User: The target is a bacterial four helix bundle protein.

Target sequence: MHNLRKLDVYAKELEVVGEVYKLTKGFPKEELFGLTSQLRRAVTSVVLNIAEGSGCGSDKEFLKFLSCALRSKHEVTACLGIALKLGYTNKETIKKLESNLEEISSMIIGLGRSLRKKV

Starting nanobody, numbered sequentially along its chain: QVQLQESGGGLVQAGGSLRLSCAASGSISSNYLMTWYRQAPGKQREWVATMSIGGVTEYASSVEGRFTLSRDNAKNTVYLQMNSLKPEDTAVYYCNLQRRLKEYWGQGTQVTVSS

Co-folded model of the target and the binder:
């Protein structure tokens, strides 16, 4: 079992959640229950899976939640690609967000490798 | 078809102010992403500021606190208020409008800041 507050990836993903909520305030209002909702759900699902997994009594269960977190991160990336294609944002505006998402992917993968070495 | 016309450029002393306008003509029926870029001679085009469809503004760190975007819906015009101008702000400023898969550029307006 891991202390959630000591996980760098948890802190980093909370920062990304804030950035996504700011970004999606700029999306068209007709997307409120479309792309906006999908992107917000995906980004919060990353942090929630990390948190739920860190509370598990076994590293094996934590690994399953980390896999779900990574899947949700890929959904965030896909939603951003859609937003770019539709002209809701541009690469300059989301440059930091994309960098943070790549860092989070690396952290999830590294944590999973560490846990598998102990299983 | 959308056409963009920048205006408001000119020569100004360092520390001065200018307001650039980007007026969109033609038939406009939907929200657009509006971006200002600038390009100094011999340099790559630089992002300056973006106003999202929902009105959220973002600025390059080099201009944040000095430049402000605004919009006049009745005139279909976006403004870039440029305060505390520096010689390094000297450039041609371009307005960019994005809608779906289409991108529109103005012809640019020259801003020259003398020391």
């Amino acid at each position: 079992m891991h202390n959630l507050r000591k996980l760098d990836v948890y802190a980093k993903e909370l920062e990304v959640v804030g950035e996504v909520y700011k970004l999606t305030k700029g999306f068209p209002k007709e997307e409120l229950f479309g792309l906006t909702s999908q992107l917000r759900r995906a980004v919060t699902s990353v942090v929630l899976n990390i948190a739920e997994g860190s509370g598990c009594g076994s590293d094996k269960e934590f690994l399953k939640f980390l896999s779900c977190a990574l899947r949700s991160k890929h959904e965030v990336t896909a939603c951003l690609g859609i937003a770019l294609k539709l002209g809701y944002t541009n690469k300059e505006t989301i440059k930091k967000l994309e960098s943070n998402l790549e860092e989070i992917s690396s952290m999830i993968i590294g944590l999973g490798r560490s846990l598998r070495k102990k299983v | 078809q959308v056409q963009l016309q920048e205006s408001g450029g000119g020569l100004v002393q360092a520390g001065g102010s200018l307001r650039l306008s980007c007026a969109a003509s033609g038939s406009i029926s939907s929200n657009y992403l509006m971006t200002w870029y600038r390009q100094a001679p011999g340099k790559q085009r630089e992002w300056v500021a973006t106003m999202s469809i929902g009105g959220v503004t973002e600025y390059a760190s080099s201009v944040e606190g000095r430049f402000t975007l605004s919009r006049d819906n009745a005139k279909n015009t976006v403004y870039l208020q440029m305060n505390s101008l520096k010689p390094e702000d000297t450039a041609v400023y371009y307005c960019n409008l994005q809608r779906r898969l289409k991108e529109y550029w103005g012809q640019g307006t020259q801003v020259t800041v003398s020391s």

Reply: All structures and binding outcomes here are model predictions, with no experimental measurement behind them.

User: What happens with L33Q, S52L and R100Y in the nanobody?

Reply: The design is expected to be a much weaker binder. Originally, Leu33 in CDR1 rests on target Thr89 and Asn90, while Ser52 in CDR2 and the backbone of Arg100 in CDR3 hydrogen-bond to the backbones of target Gly26 and Leu86, respectively. The mutant has no reliable placement, so the cause is unclear. The starting design remains the incumbent.

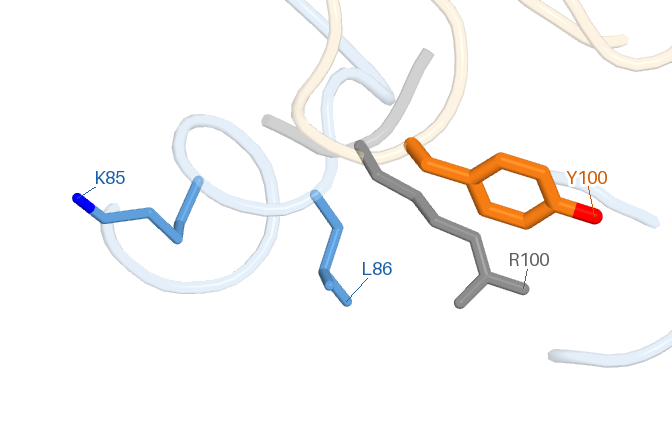
R100Y overlaid on the earlier pose near target Lys85 and Leu86, with the old side chain gray, the new one orange and target residues blue. Here and below, any dashes link polar atoms that lie close in one sampled model; the discussion ignores those that don't recur across predictions.

User: What about K102R?

Reply: Predicted binding is essentially unchanged. Neither lysine nor arginine makes a lasting target contact from this CDR3 position, and the swap preserves the positive charge. The incumbent keeps Lys102.

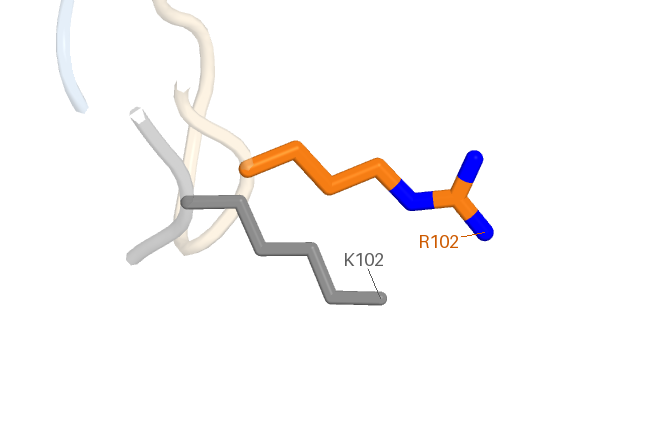
K102R, with no target residue near enough to draw.

User: And L33I, I53V and L101M?

Reply: They bring a large predicted loss and are dropped. Besides Leu33's contacts, the incumbent has Ile53 against target Pro28 and Tyr88, and Leu101 against target Lys85. No convincing complex emerges for the mutant. All three replacements are hydrophobic, which suggests that shape matters at one or more of these positions.

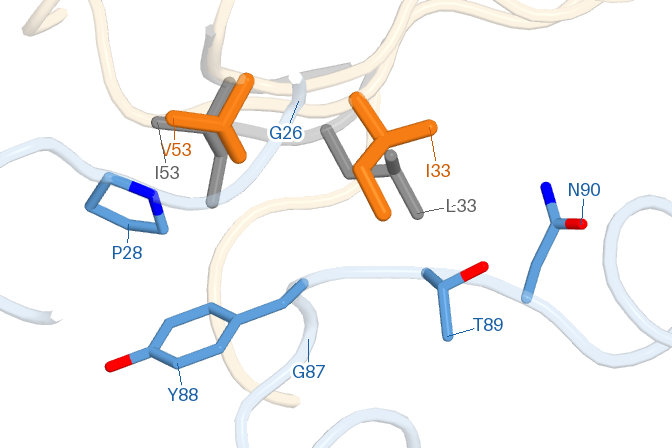
L33I and I53V near target Gly26, Pro28 and Gly87 through Asn90.

User: How do S52M, E58F and Q98R fare?

Reply: The modelled interaction gets stronger, making this design the incumbent. Met52 gives up serine's hydrogen bond but lies against target Leu23, Gly26 and Phe27. Phe58 trades glutamate's salt bridge with target Lys22 for packing on Lys22 and Leu23, still touching Thr93. Binder position 98 stays marginal, and binder Thr50 gains a hydrogen bond to target Thr93. Covering more nonpolar surface plausibly helps, though no mutation can be credited individually.

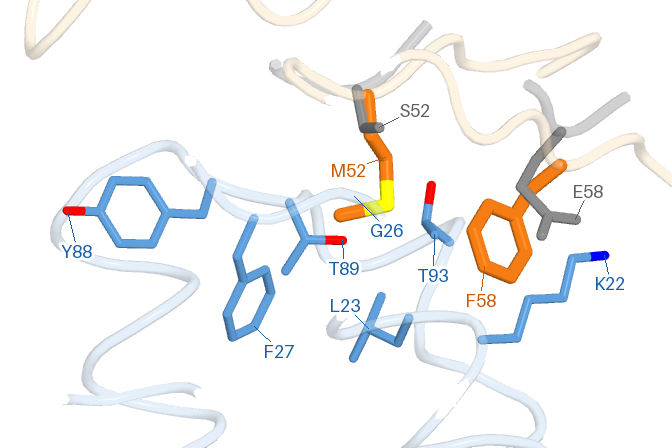
S52M and E58F among target Lys22, Leu23, Gly26, Phe27 and Thr93.

User: What does L33P do?

Reply: This design is predicted to bind far more weakly, so Leu33 stays. The leucine sits against target Thr89, whereas the proline variant cannot be placed with confidence. Proline has less reach and lacks a backbone NH, so it may both remove packing and distort the binder locally.

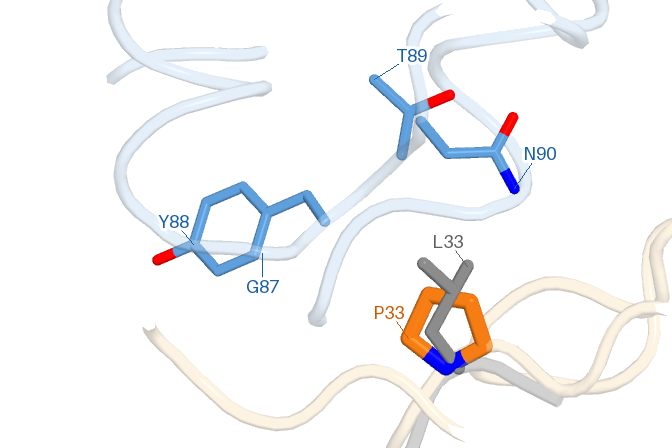
L33P beside target Gly87, Tyr88, Thr89 and Asn90.

User: What about I53R, T57L and F58Y?

Reply: Predicted binding stays about level, and the incumbent stands. Arg53 loses isoleucine's contact with target Tyr88 but hydrogen-bonds to the backbones of target Lys25 and Phe27, close to the like charge of Lys29. Leu57's backbone bonds to target Lys22, and Tyr58 packs as phenylalanine does. However, hydrogen bonds from binder Thr35, Thr50 and Gly54 to target Asn90, Thr93 and Gly26, respectively, disappear. The gains and losses may cancel.

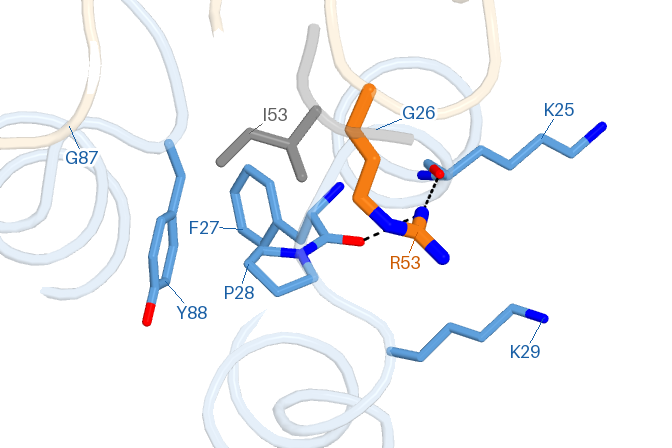
I53R near target Lys25 through Lys29, Gly87 and Tyr88.

User: How about N31D, T50I and R100H?

Reply: The result is a large predicted loss with no trustworthy pose, and none is kept. In the incumbent, Asn31 makes no stable contact and Arg100 only grazes the target, but Thr50 hydrogen-bonds to target Asn90 and Thr93. Isoleucine lacks threonine's hydroxyl, making T50I a reasonable but unproven suspect.

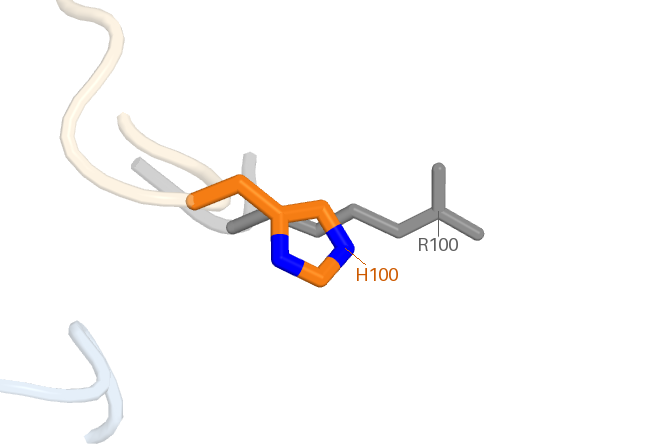
R100H overlaid on the earlier pose, with no target residue within drawing range.

User: What comes of G54Y, F58R and R100G?

Reply: The modelled interaction gets much weaker, leaving the incumbent in place. Tyr54 meets target Phe27 and Pro28 and hydrogen-bonds to the backbone of Lys29, but glycine's backbone bond to target Gly26 is gone. Arg58 forms a salt bridge with target Glu19 while leaving Lys22 and Leu23. Gly100 is as peripheral as the arginine. Binder Thr50 also loses target Thr93, and binder Val56 loses target Lys22. The new contacts apparently cannot replace the old CDR2 fit.

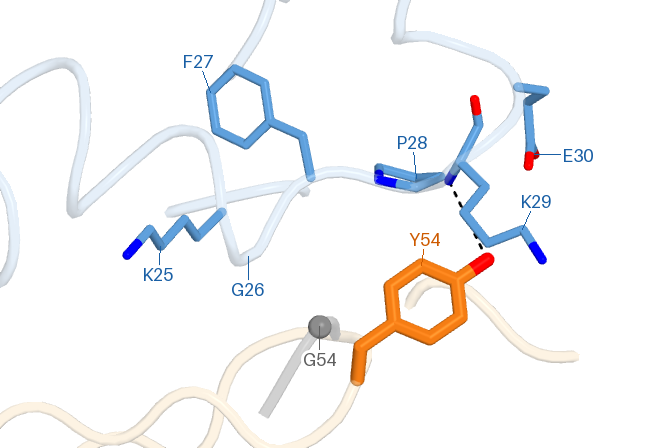
G54Y beside target Lys25 through Glu30.

User: And G54L, R98L and L101E?

Reply: A much weaker binder is expected, so these are set aside. The incumbent's Gly54 bonds backbone to backbone with target Gly26, while its Arg98 and Leu101 only skim the region around target Lys85. The mutant's position on the target is too uncertain for contacts to explain the loss.

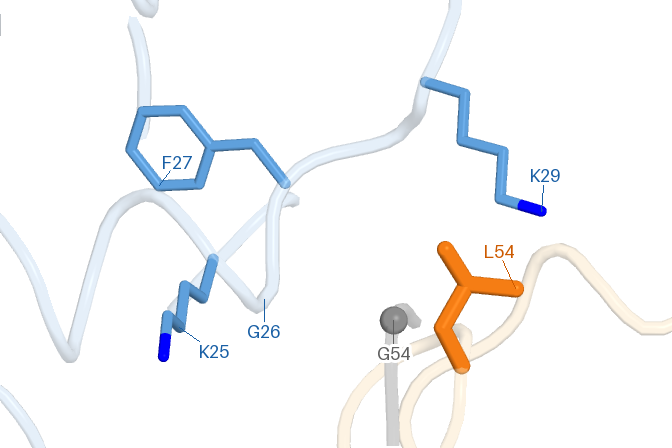
G54L overlaid on the earlier pose near target Lys25, Gly26, Phe27 and Lys29.

User: What happens with G54D, V56I and F58L?

Reply: Predicted binding falls sharply, no dependable pose is found, and the incumbent holds. Alongside Gly54's backbone bond, Val56 normally covers target Lys22, Lys25 and Gly26, and Phe58 covers target Lys22, Leu23 and Thr93. Adding a charge while reshaping both hydrophobic side chains may disturb this stretch of CDR2.

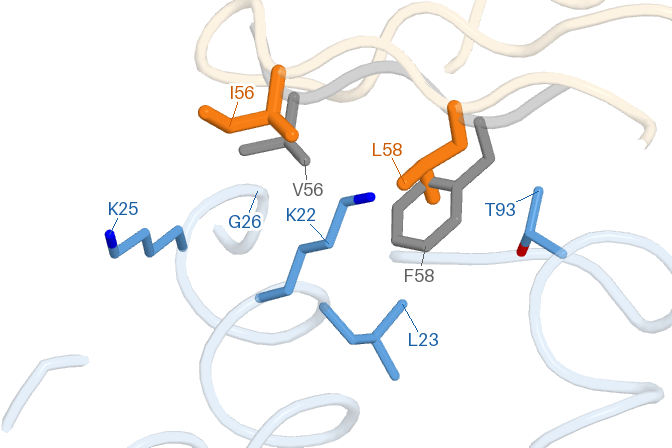
V56I and F58L near target Lys22, Leu23, Lys25, Gly26 and Thr93.

User: What does L33K do?

Reply: It causes a large predicted loss and is discarded. Leucine's contact with target Thr89 gives way to a complex that cannot be modelled reliably. Lysine would put a charge where a branched hydrocarbon packs. Together with the proline result, this suggests that leucine's particular fit matters.

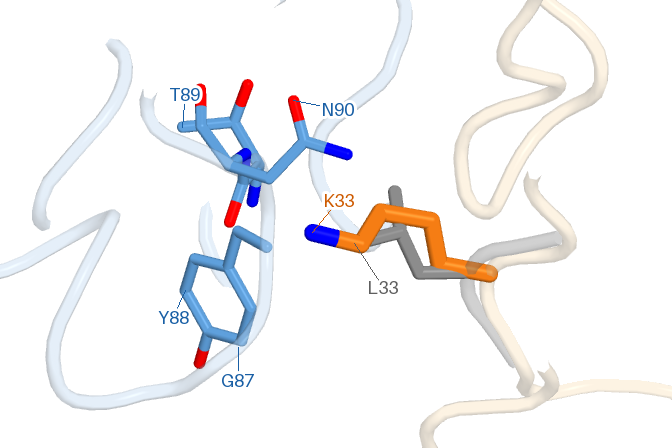
L33K overlaid on the earlier pose beside target Gly87 through Asn90.

User: How do T50Q, M52Y and I53F fare?

Reply: The design is predicted to bind much more weakly and is not adopted. In the incumbent, Thr50 bonds to target Asn90 and Thr93, Met52 meets target Leu23, Gly26 and Phe27, and Ile53 meets target Pro28 and Tyr88. Enlarging all three might crowd the interface, but there is no credible pose to confirm that.

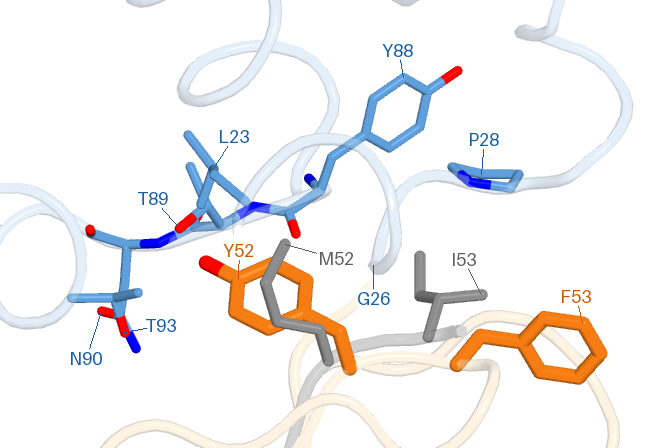
M52Y and I53F overlaid on the earlier pose near target Leu23, Gly26, Pro28, Tyr88 and Thr89.

User: What about R98S?

Reply: This is a predicted gain, and it becomes the incumbent. Arg98 in CDR3 brushes target Leu84, Lys85 and Gly87, while serine only brushes Gly87. Binder Thr50 also loses its bond to target Thr93, so the contacts do not explain the improvement. Removing a bulky positive side chain near target Lys85 may relieve crowding or repulsion.

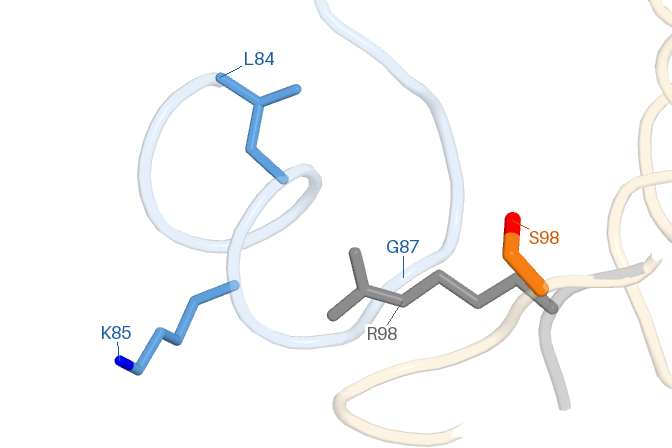
R98S near target Leu84, Lys85 and Gly87.

User: And F58L, S98R and R100L?

Reply: The modelled interaction weakens greatly, so the incumbent stays. Leu58 retains target Thr93 but loses the ring's contacts with Lys22 and Leu23. Arg98 reverses a favorable mutation, and Leu100 only grazes target Leu86, which Arg100 leans on. Elsewhere, binder Tyr37 gains a hydrogen bond to target Glu92, binder Leu33 shifts from target Tyr88 toward Asn90, and binder Val56 leaves target Lys22. Lost packing and the restored arginine probably both contribute.

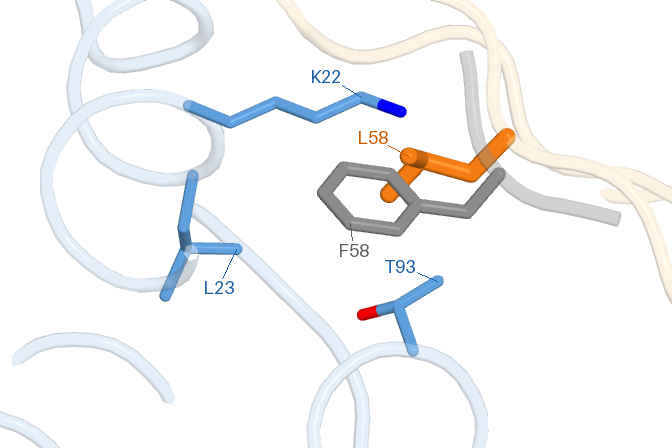
F58L beside target Lys22, Leu23 and Thr93.

User: What comes of M52N, I53M and R99L?

Reply: The design is expected to be a weaker binder and is passed over. Asn52 hydrogen-bonds to the backbone of target Leu23 but packs only on Gly26. Met53 preserves the contacts with target Pro28 and Tyr88, while Leu99 forfeits arginine's salt bridge with target Glu30. Binder Leu101 replaces Arg100 against target Leu86, and binder Val56 loses target Gly26. The missing salt bridge and thinner packing are possible causes.

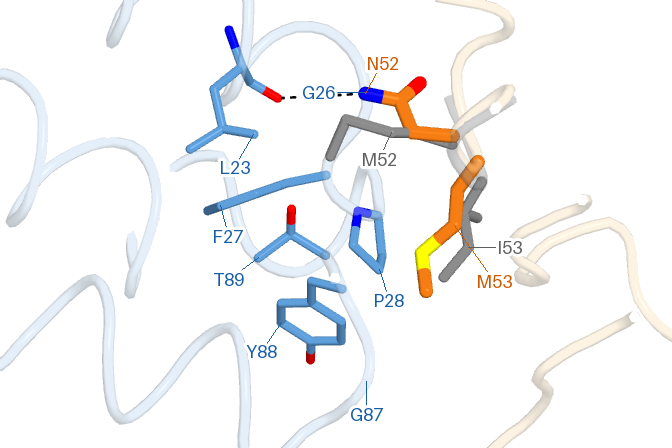
M52N and I53M near target Leu23, Gly26, Phe27, Pro28 and Tyr88.

User: How about G54W, V56D and S98G?

Reply: They give a large predicted loss, with no well-defined complex, and are not carried forward. Ser98 has little contact to lose, but tryptophan adds a big ring where Gly54 bonds to target Gly26. Aspartate removes Val56's nonpolar contact with target Lys22, Lys25 and Gly26. Either could be responsible, even though the lysines offer aspartate an opposite charge.

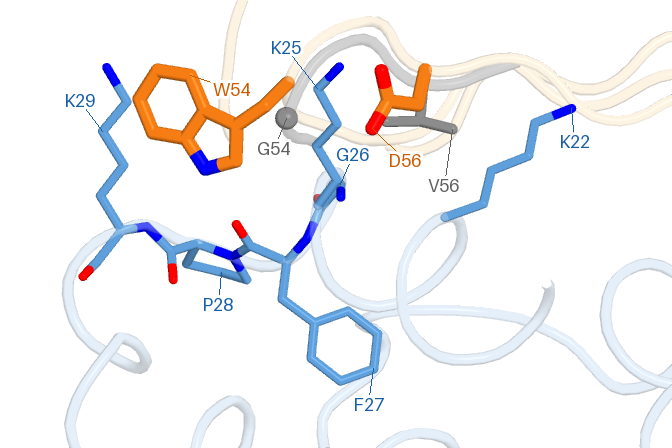
G54W and V56D near target Lys22 and Lys25 through Lys29.

User: What happens with M52S, G54Q and R100G?

Reply: This design is predicted to bind more tightly and becomes the incumbent. Gln54 preserves the backbone bond to target Gly26 and adds packing on Gly26 and Lys29. Ser52 keeps only methionine's Gly26 contact, and Gly100 gives up arginine's packing on target Leu86. Position 54 can therefore accept a side chain. Flexible, neutral glutamine may suit it, though its effect is not separated from the other two mutations.

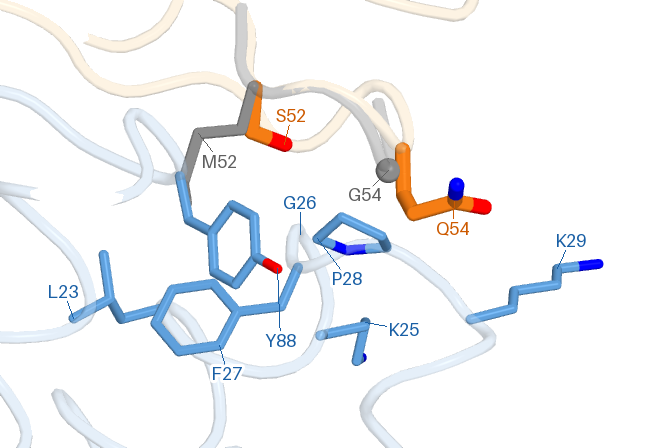
G54Q and M52S near target Leu23, Lys25 through Lys29, and Tyr88.

User: Which design is best overall, and what does this target want?

Reply: That last design is best, and it is expected to be a much stronger binder than the start. It carries G54Q, E58F, Q98S and R100G, and its interface is confidently modelled.

Final sequence: QVQLQESGGGLVQAGGSLRLSCAASGSISSNYLMTWYRQAPGKQREWVATMSIQGVTFYASSVEGRFTLSRDNAKNTVYLQMNSLKPEDTAVYYCNLSRGLKEYWGQGTQVTVSS

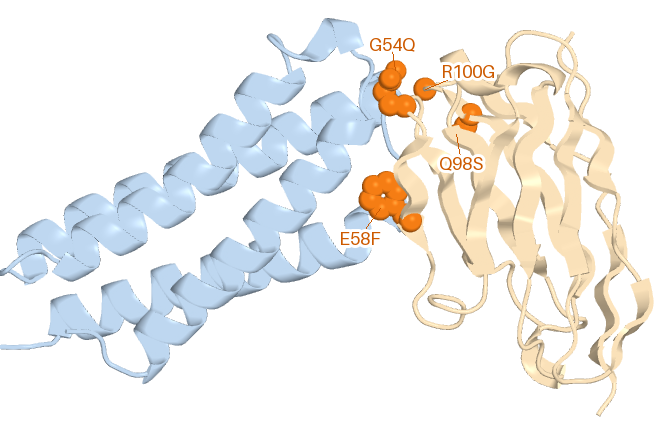
The whole final complex, with the target pale blue, the binder pale orange and side chains that differ from the start as orange spheres.

The predictions favor an interface carried largely by CDR2. Binder position 58 suits an aromatic ring over target Lys22, Leu23 and Thr93, with Val56 covering target Lys22, Lys25 and Gly26, and Ile53 on target Pro28 and Tyr88. Gln54 keeps its backbone bond to target Gly26, while position 52 accepts serine or methionine.

Alongside these, the predictions favor binder Leu33 against target Tyr88 through Asn90, the hydroxyls of binder Thr35 and Thr50 bonding to target Asn90, and framework Trp47 on target Glu92 and Thr93. CDR3 contributes less contact: Arg99 rests on target Gly87, serine is preferred to arginine at 98, and glycine is tolerated at 100.

The clearest things to avoid are proline or lysine at binder position 33. Replacing Thr50 or Val56, removing the ring at 58, or putting tyrosine, tryptophan, leucine or aspartate at 54 also accompanies large predicted losses, although only in combination with other mutations.